Side-chain swaps in a minibinder against a Salipiger H-NS protein

This site on the H-NS histone family protein of Salipiger sp. PrR003 posed a problem of mixed chemistry. Its helices offered nonpolar alanines and leucines close to lysine and arginine, while its loops offered exposed backbone, a tryptophan and more positive charge. A 66-residue binder, two helices joined by a loop, had to complement both surfaces.

Target sequence: MALDINLQEMDKAELTELSKKVTKALEDYDARKKVEARAAAEALAKEHGYTLTELLEAGGTKGSKGAPKYADPANQANTWTGRGRKPKWVEAHLEAGHDLEELAIAS

Starting binder: SMKMKKLKKRLKFLKELKKLNKKLIKELEAGNPKGDEKVDQQVQRYYMFQDFLQNLIKKTEKKIAQ

Predicted starting complex, target first:
């Protein structure tokens, strides 16, 4: 069924309120998709006798097989896999004209 | 054989979990346009998990090929 809203019968106050509700619904949409994706992974793990949390911990505690690629020289606890959003300390390093490879964690 | 069936079942599970983990990463990033650092750190943990799963998949495929 196509969406059928009669916008021309609404006054400015009603249109403003609708706009706020649509904006909120879009933000909630992203949150719902995140929850759904996590739930699917959790359900699959549970079917095989695991929790997703314990599998994530197994991947993290081995370190060497999912190890981050880069570390902040000022604070070794700050690490980055090289994927996703660049951390601020990586951006600052590059903006200063330095090479990303200088941040690489030694083998 | 029974060992081969267990290995193939494990491989199917690992591949499906990797697909779901990739989807979760995608949705987490789509929901974080403002760059909340807590979400970014969470995404990094899932990227590490992705690599862990890929390594397990490679090991399982090697055993099946033996």
């Amino acid at each position: 069924m196509a969406l059928d809203i009669n916008l021309q019968e609404m006054d400015k106050a009603e249109l403003t309120e609708l706009s706020k509700k649509v904006t909120k619904a879009l933000e909630d949409y992203d949150a719902r998709k995140k929850v759904e994706a996590r739930a699917a992974a959790e359900a699959l793990a549970k079917e095989h006798g695991y929790t997703l949390t314990e599998l994530l911990e197994a991947g993290g505690t081995k370190g060497s097989k999912g190890a981050p690629k880069y570390a902040d020289p000022a604070n070794q606890a700050n690490t980055w896999t090289g994927r996703g959003r660049k951390p601020k300390w990586v951006e600052a390093h590059l903006e200063a004209g330095h090479d990303l490879e200088e941040l690489a964690i030694a083998s | 054989s029974m060992k081969m069936k267990k290995l193939k079942k494990r491989l199917k599970f690992l591949k499906e979990l990797k697909k779901l983990n990739k989807k979760l990463i995608k949705e987490l990033e789509a929901g974080n346009p403002k760059g909340d650092e807590k979400v970014d750190q969470q995404v990094q943990r899932y990227y590490m998990f992705q690599d862990f799963l890929q390594n397990l998949i490679k090991k399982t495929e090697k055993k099946i090929a033996q």

All structures and outcomes here came from a prediction model, and real binding may differ.

In the starting design, the binder's first helix lay along the target from K33 to Y50. Its second helix covered target L55 to G59 and reached the target loops around K65 and W80 to R85. Each variant was made from, and compared with, the parent sequence, meaning the best design up to that point. Swaps always refer to the binder.

The first variant, L24V/F52Y, shortened a first-helix leucine resting on target A37 and R38 and added a hydroxyl to a second-helix ring lying on target A58 and G59. The predicted effect was negative. Y52 kept the same partners, but V24 reached only target A37. The lost packing may have mattered, although neither swap was tested alone.

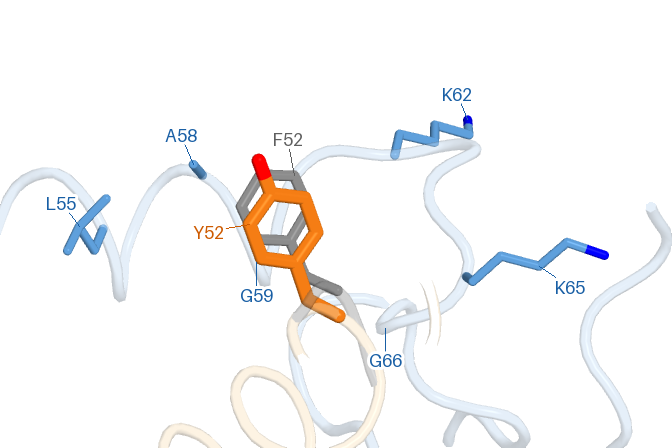
F52Y near target A58 and G59, with the old side chain in gray, the new one in orange and target residues in blue. Throughout, dashed lines are the polar contacts of just the one model drawn; the description keeps to bonds found in a majority of the models.

L24E/Q44H made that same leucine an acid and replaced a second-helix glutamine that touched target W80 and hydrogen-bonded to target T81 and the backbone of R83. By the model, this variant was far less likely to bind. It had no reliable placement on the target. A charge beside target A37 could have been costly, as could a rigid ring in place of the flexible amide.

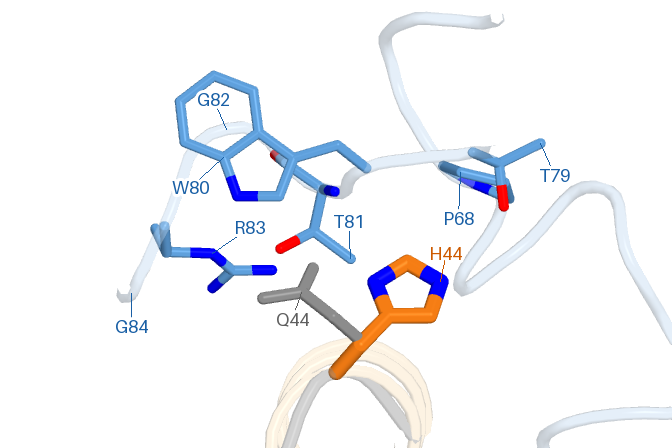
Q44H overlaid on the parent's pose, near target W80, T81 and R83.

In K34H/Y46F, a loop lysine that grazed target R85 became histidine, and a second-helix tyrosine on target L56 lost its hydroxyl. The pair was computed to be strongly unfavorable, and no dependable complex emerged. Since phenylalanine keeps the ring, either the hydroxyl or the loop lysine probably mattered more than its contacts suggested.

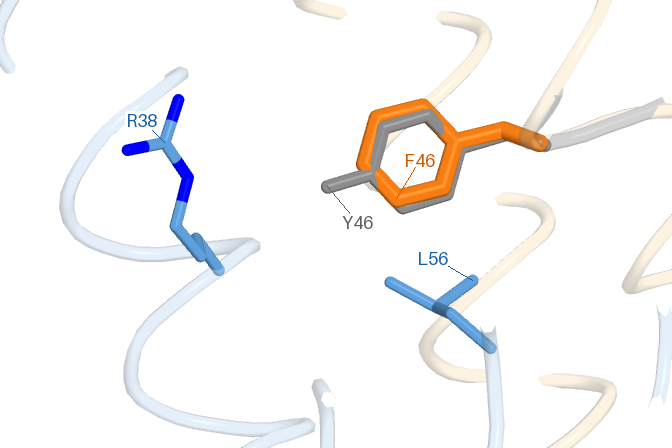
Y46F superimposed on the parent's pose, with target R38 and L56.

E16H/Y46L exchanged that tyrosine for leucine and altered a first-helix glutamate at the fringe of target L44. It was far inferior by the score. The binder's position was again uncertain. Two losses involving Y46 suggested that nonpolar bulk alone was insufficient there, though each included a second swap.

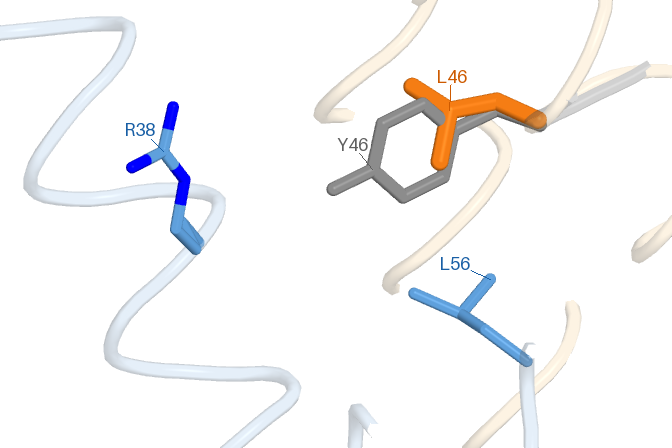
Y46L laid onto the parent's pose, beside target R38 and L56.

E27V/N55D removed an acid from the first helix, where it touched target K33, and placed one on the second, where asparagine touched target K65. The combination was predicted to be harmless but no real help, so the parent sequence stayed. V27 contacted target K33 and K34, and D55 remained against target K65 without a salt bridge. Both positions seemed tolerant, unless opposing effects cancelled.

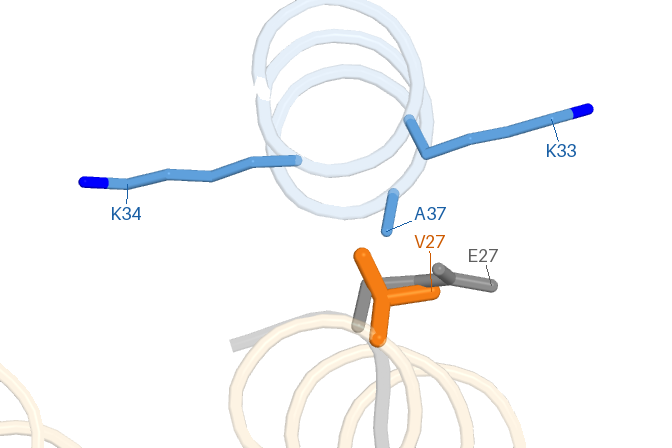
E27V alongside target K33, K34 and A37.

F13M/E27W/D51W replaced a first-helix ring nestled among target L44, A45, H48 and Y50, the glutamate on target K33, and a second-helix aspartate salt-bridged to target R83. The predicted effect was strongly negative. The model could not settle on a complex. Lost aromatic packing, a lost charge pair and the bulk of the tryptophans were all plausible causes.

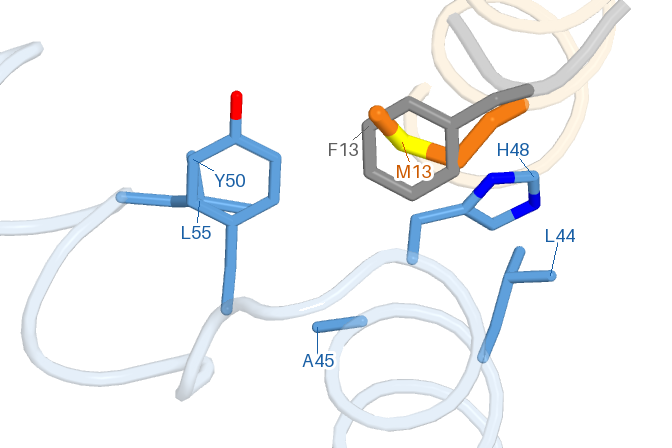
F13M among target L44, A45, H48 and Y50.

Both swaps of L20Y/E29Q fell in the first helix, where L20 covered target A40, A41 and L44, and E29 only brushed target G84. They were predicted to be very harmful, and left no trustworthy arrangement to inspect. Small alanines let helices approach closely, so tyrosine may have been too large for the space leucine had filled.

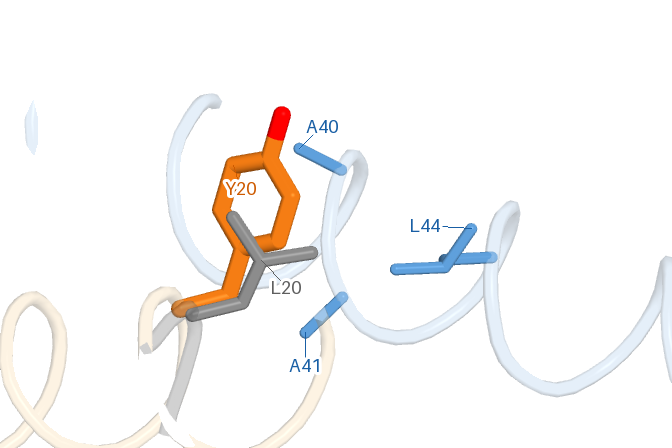
L20Y facing target A40, A41 and L44.

L28A/E29Q/G31T reworked the end of the first helix, where L28 leaned on target K34 while E29 and G31 skimmed target G84 and D30, respectively. The model made this variant much less likely to bind and could not place it with confidence. Alanine may have given up useful packing, or threonine may have strained a helix end suited to glycine. E29Q, shared with the preceding variant, could not be cleared either.

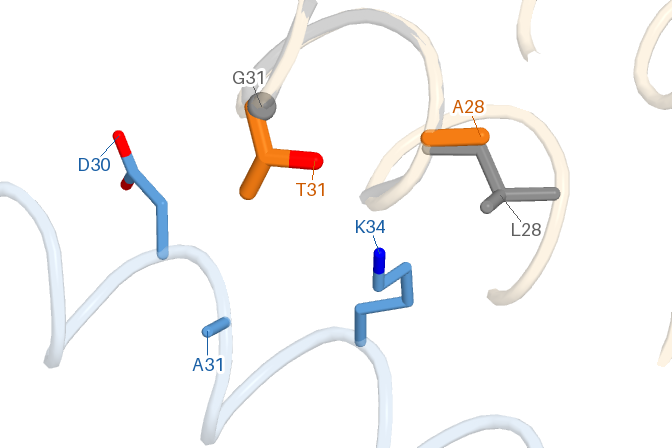
L28A and G31T overlaid on the parent's pose, near target D30, A31 and K34.

E16K/K34D/N55Y reversed two charges that lay in marginal contact with target L44 and R85, and put a ring in place of the asparagine on target K65. This was computed to be unfavorable. The bound geometry was too uncertain for contacts to explain why.

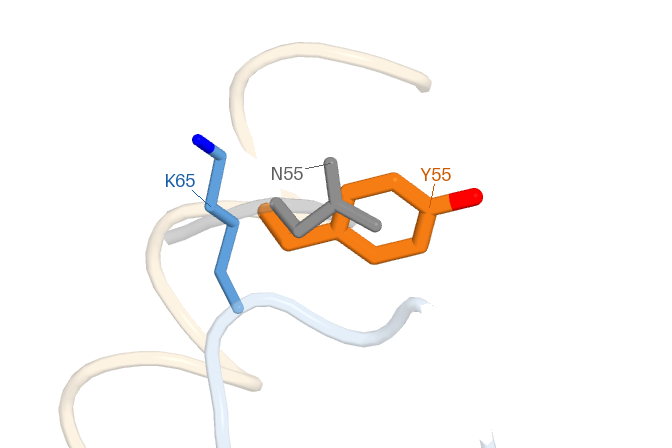
N55Y next to target K65.

E16A/L20Q/Q44E trimmed the glutamate near target L44, made the leucine over target A40 and A41 polar, and turned the glutamine at target T81 and R83 into an acid. By the score it was greatly inferior, and it lacked a credible bound structure. Glutamate cannot donate hydrogen bonds as an amide does, and Q20 would have brought polar atoms to a nonpolar patch. Either could account for the loss.

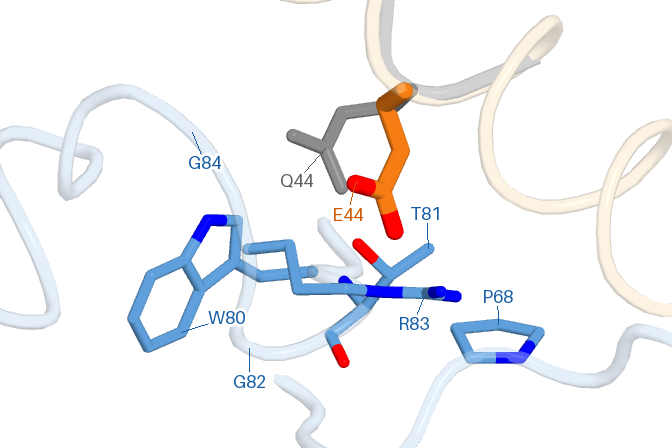
Q44E superimposed on the parent's pose, with target W80, T81 and R83.

F49L/N55D changed a second-helix phenylalanine set against target L55 and L56, along with the asparagine beside target K65. The predicted effect was strongly positive, and this became the parent sequence. L49 and D55 kept their predecessors' partners. Because N55D had appeared in a neutral variant, F49L was the likelier contributor, though it was not isolated. Leucine may have fitted against the target's leucines more easily than a broad, rigid ring.

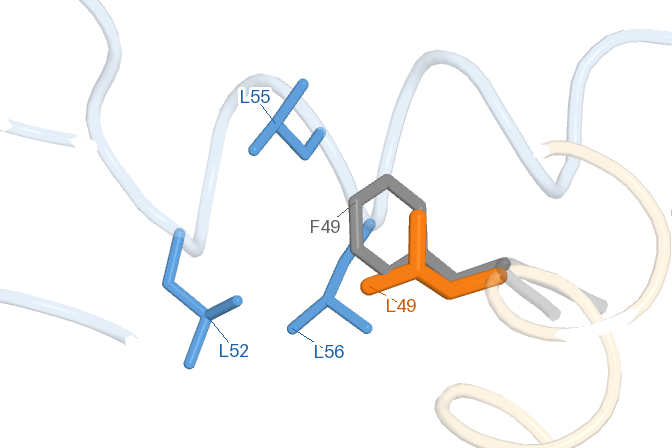
F49L against target L52, L55 and L56.

On that background, K9R/E27V/F52Y altered a first-helix lysine just within reach of target H48, the glutamate on target K33 and the ring over target A58 and G59. The set was predicted to be helpful, and all three swaps were carried forward. R9 lightly touched target E47 and H48, V27 spanned target K33 and K34, and Y52 held the ring's former contacts. Valine against the lysines' hydrocarbon stems or arginine near an acid may have helped, but the credit could not be divided.

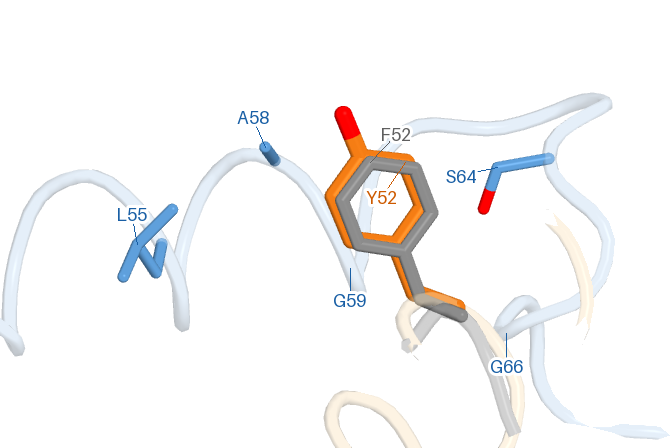
F52Y with target L55, A58, G59 and S64.

P33W/L49Y introduced aromatics at a loop proline that grazed target R85 and at the new leucine on target L55 and L56. It was computed to be highly unfavorable. No well-defined complex formed in the model. This fitted the idea that position 49 had little room for a ring, although losing proline could also have loosened the binder's loop.

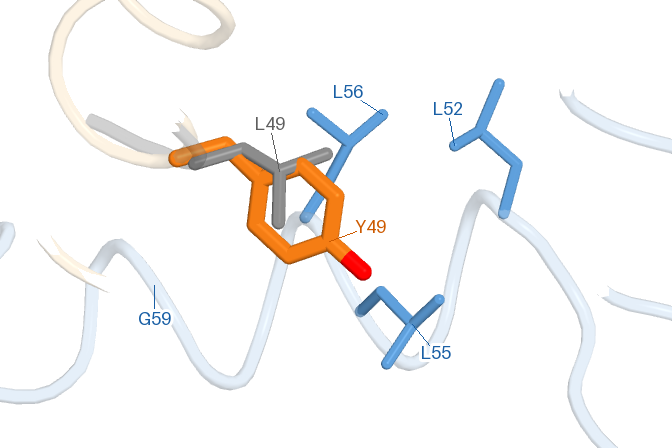
L49Y laid onto the parent's pose, near target L52, L55 and L56.

F13A/L24I removed the ring held among target L44, A45, H48 and Y50 and shifted the branching of the leucine on target A37 and R38. The variant was far less likely to bind, by the model. I24 preserved its contacts, whereas A13 reached only target H48. The vacated nonpolar patch was the more probable cause, and a new hydrogen bond from binder R10 to target Y50 did not make up the loss.

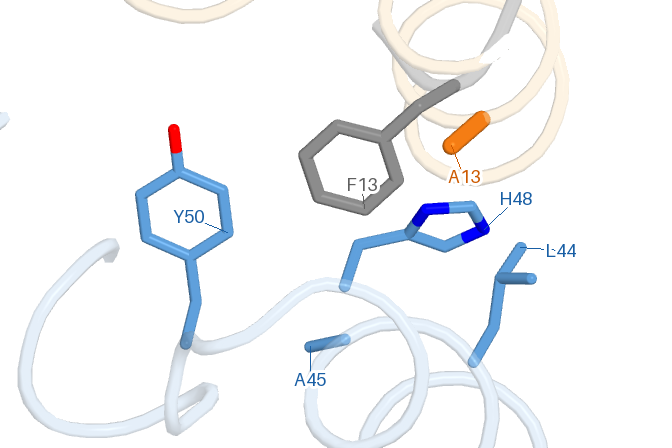
F13A beside target L44, A45, H48 and Y50.

L28Y/Q42T/Q44N changed the leucine on target K34, a second-helix glutamine with no lasting target contact, and the glutamine bonded to target T81 and R83. It proved inferior by the score. Y28 stayed on target K34, and T42 found no partner. N44 still bonded to target T81 but traded the backbone of target R83 for that of T79, so the shorter amide may have held this loop less well.

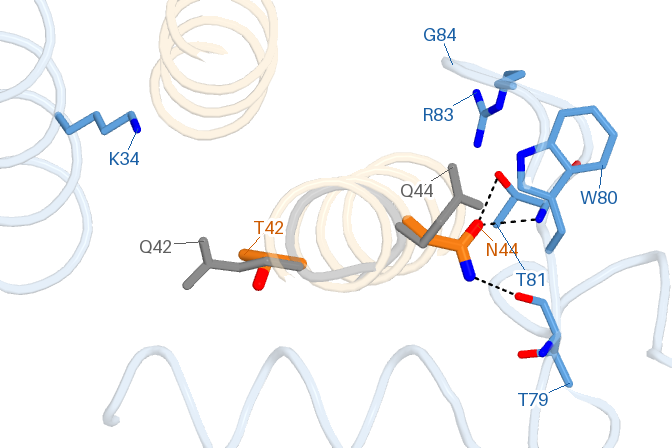
Q44N and Q42T with target K34, T79, W80, T81 and R83.

D40M/L49F replaced a second-helix aspartate salt-bridged to target R85 and restored the original ring against target L55 and L56. The predicted effect was large and negative. M40 touched target R85 and P87 without a charge pair, and binder N32 lost its backbone hydrogen bond to target R85. F49 met the same leucines as before. Both a weakened polar network and a poorer nonpolar fit may have contributed.

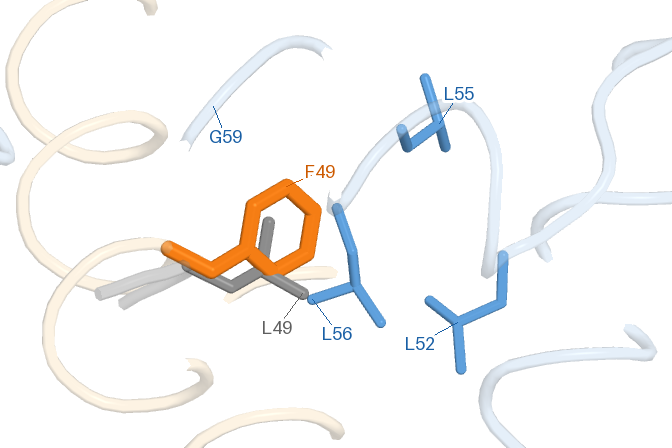
L49F facing target L52, L55 and L56.

L24V/Q42E shortened the leucine on target A37 and R38 and gave the unengaged glutamine a negative charge. This variant was superior by the score and became the parent sequence. E42 formed salt bridges with target K34 and R38, and V24 this time kept both of leucine's partners, although binder Y47 lost a backbone hydrogen bond to target R83. The new charge pairs offered the likeliest explanation, while valine's own effect remained unresolved.

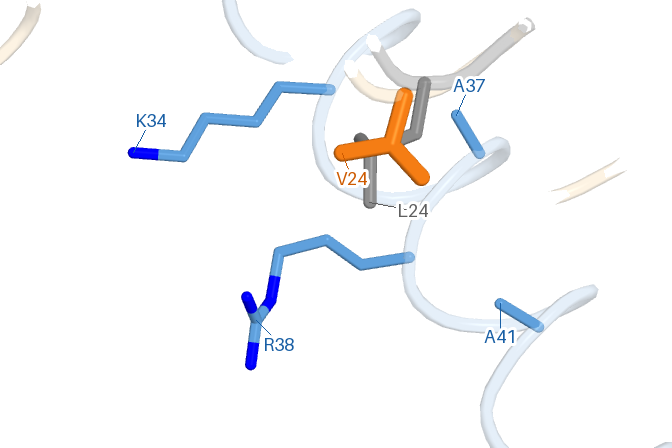
L24V near target K34, A37, R38 and A41.

V27Y/D40Q enlarged the valine on target K33 and K34 and neutralized the aspartate paired with target R85. Together the swaps were predicted to be harmful. Y27 retained both lysine contacts. Q40 hydrogen-bonded to the backbone of target R85, and binder P33 gained a backbone bond to that residue, but the salt bridge was gone. Neutral hydrogen bonds may have been a poor substitute for it.

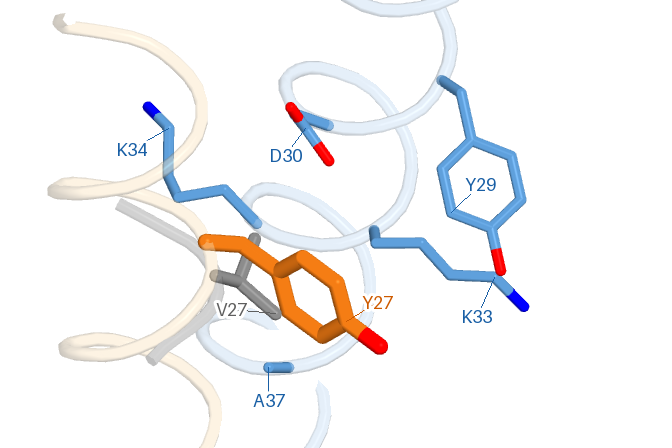
V27Y alongside target D30, K33, K34 and A37.

P33Y/Y52S replaced the loop proline at the edge of target R85 and cut back the tyrosine covering target A58 and G59. The result was computed to be unfavorable. Y33 only skimmed target D30, while S52 hydrogen-bonded to the backbone of target L55, L56 and G59. Binder L17 and L49 gained contact with target L52, and binder L53 with target L55. However, binder R45 and Y46 left target L56, and Y46 lost a hydrogen bond it had made to target R38 in the parent sequence. The repacking apparently cost more than it gained.

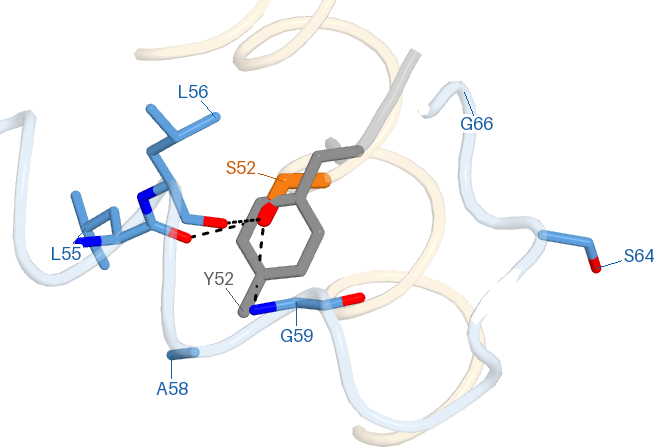
Y52S with target L55, L56, A58 and G59.

The best design overall carried K9R/L24V/E27V/Q42E/F49L/F52Y/N55D. By the model it was far more likely to bind than the starting design, and its interface was predicted with confidence.

Final binder: SMKMKKLKRRLKFLKELKKLNKKVIKVLEAGNPKGDEKVDQEVQRYYMLQDYLQDLIKKTEKKIAQ

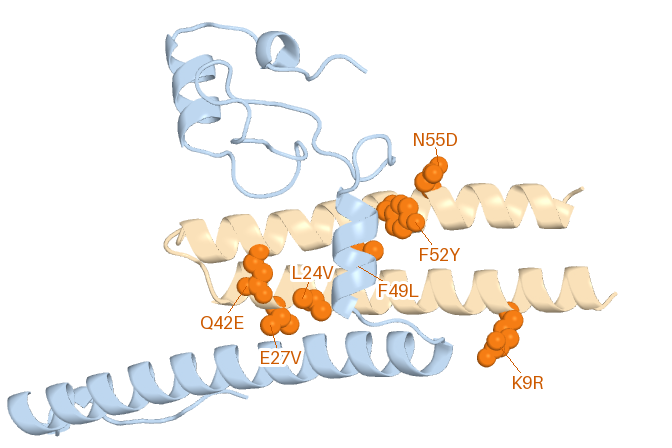
The whole final complex, with the target in pale blue, the binder in pale orange and side chains that differ from the start as orange spheres.

Against the target's helices, the predictions favored nonpolar side chains of well-matched size. On the binder these were phenylalanine at 13 for the patch from target L44 to Y50, leucine at 20 over target A40 and A41, compact aliphatic residues at 24, 27 and 28, and leucine at 49 on target L55 and L56. They also favored a ring at 52 over target A58 and G59, and tyrosine at 46, which could both touch target L56 and hydrogen-bond to target R38.

For the loops and basic residues, the predictions favored binder glutamine at 44, bridging target T81 and R83, with binder Y47 and M48 packed nearby. Acids at binder 40, 42 and 51 paired with target R85, with target K34 and R38, and with target R83, respectively. They disfavored variants that put rings at binder 20 or 49, placed polar groups at 20 or 24, removed the charge at 40, or replaced F13, P33, Q44 or Y46, and extra hydrogen bonds did not rescue variants that had lost packing or a salt bridge. Every variant combined swaps, so each preference for a single position remained an inference.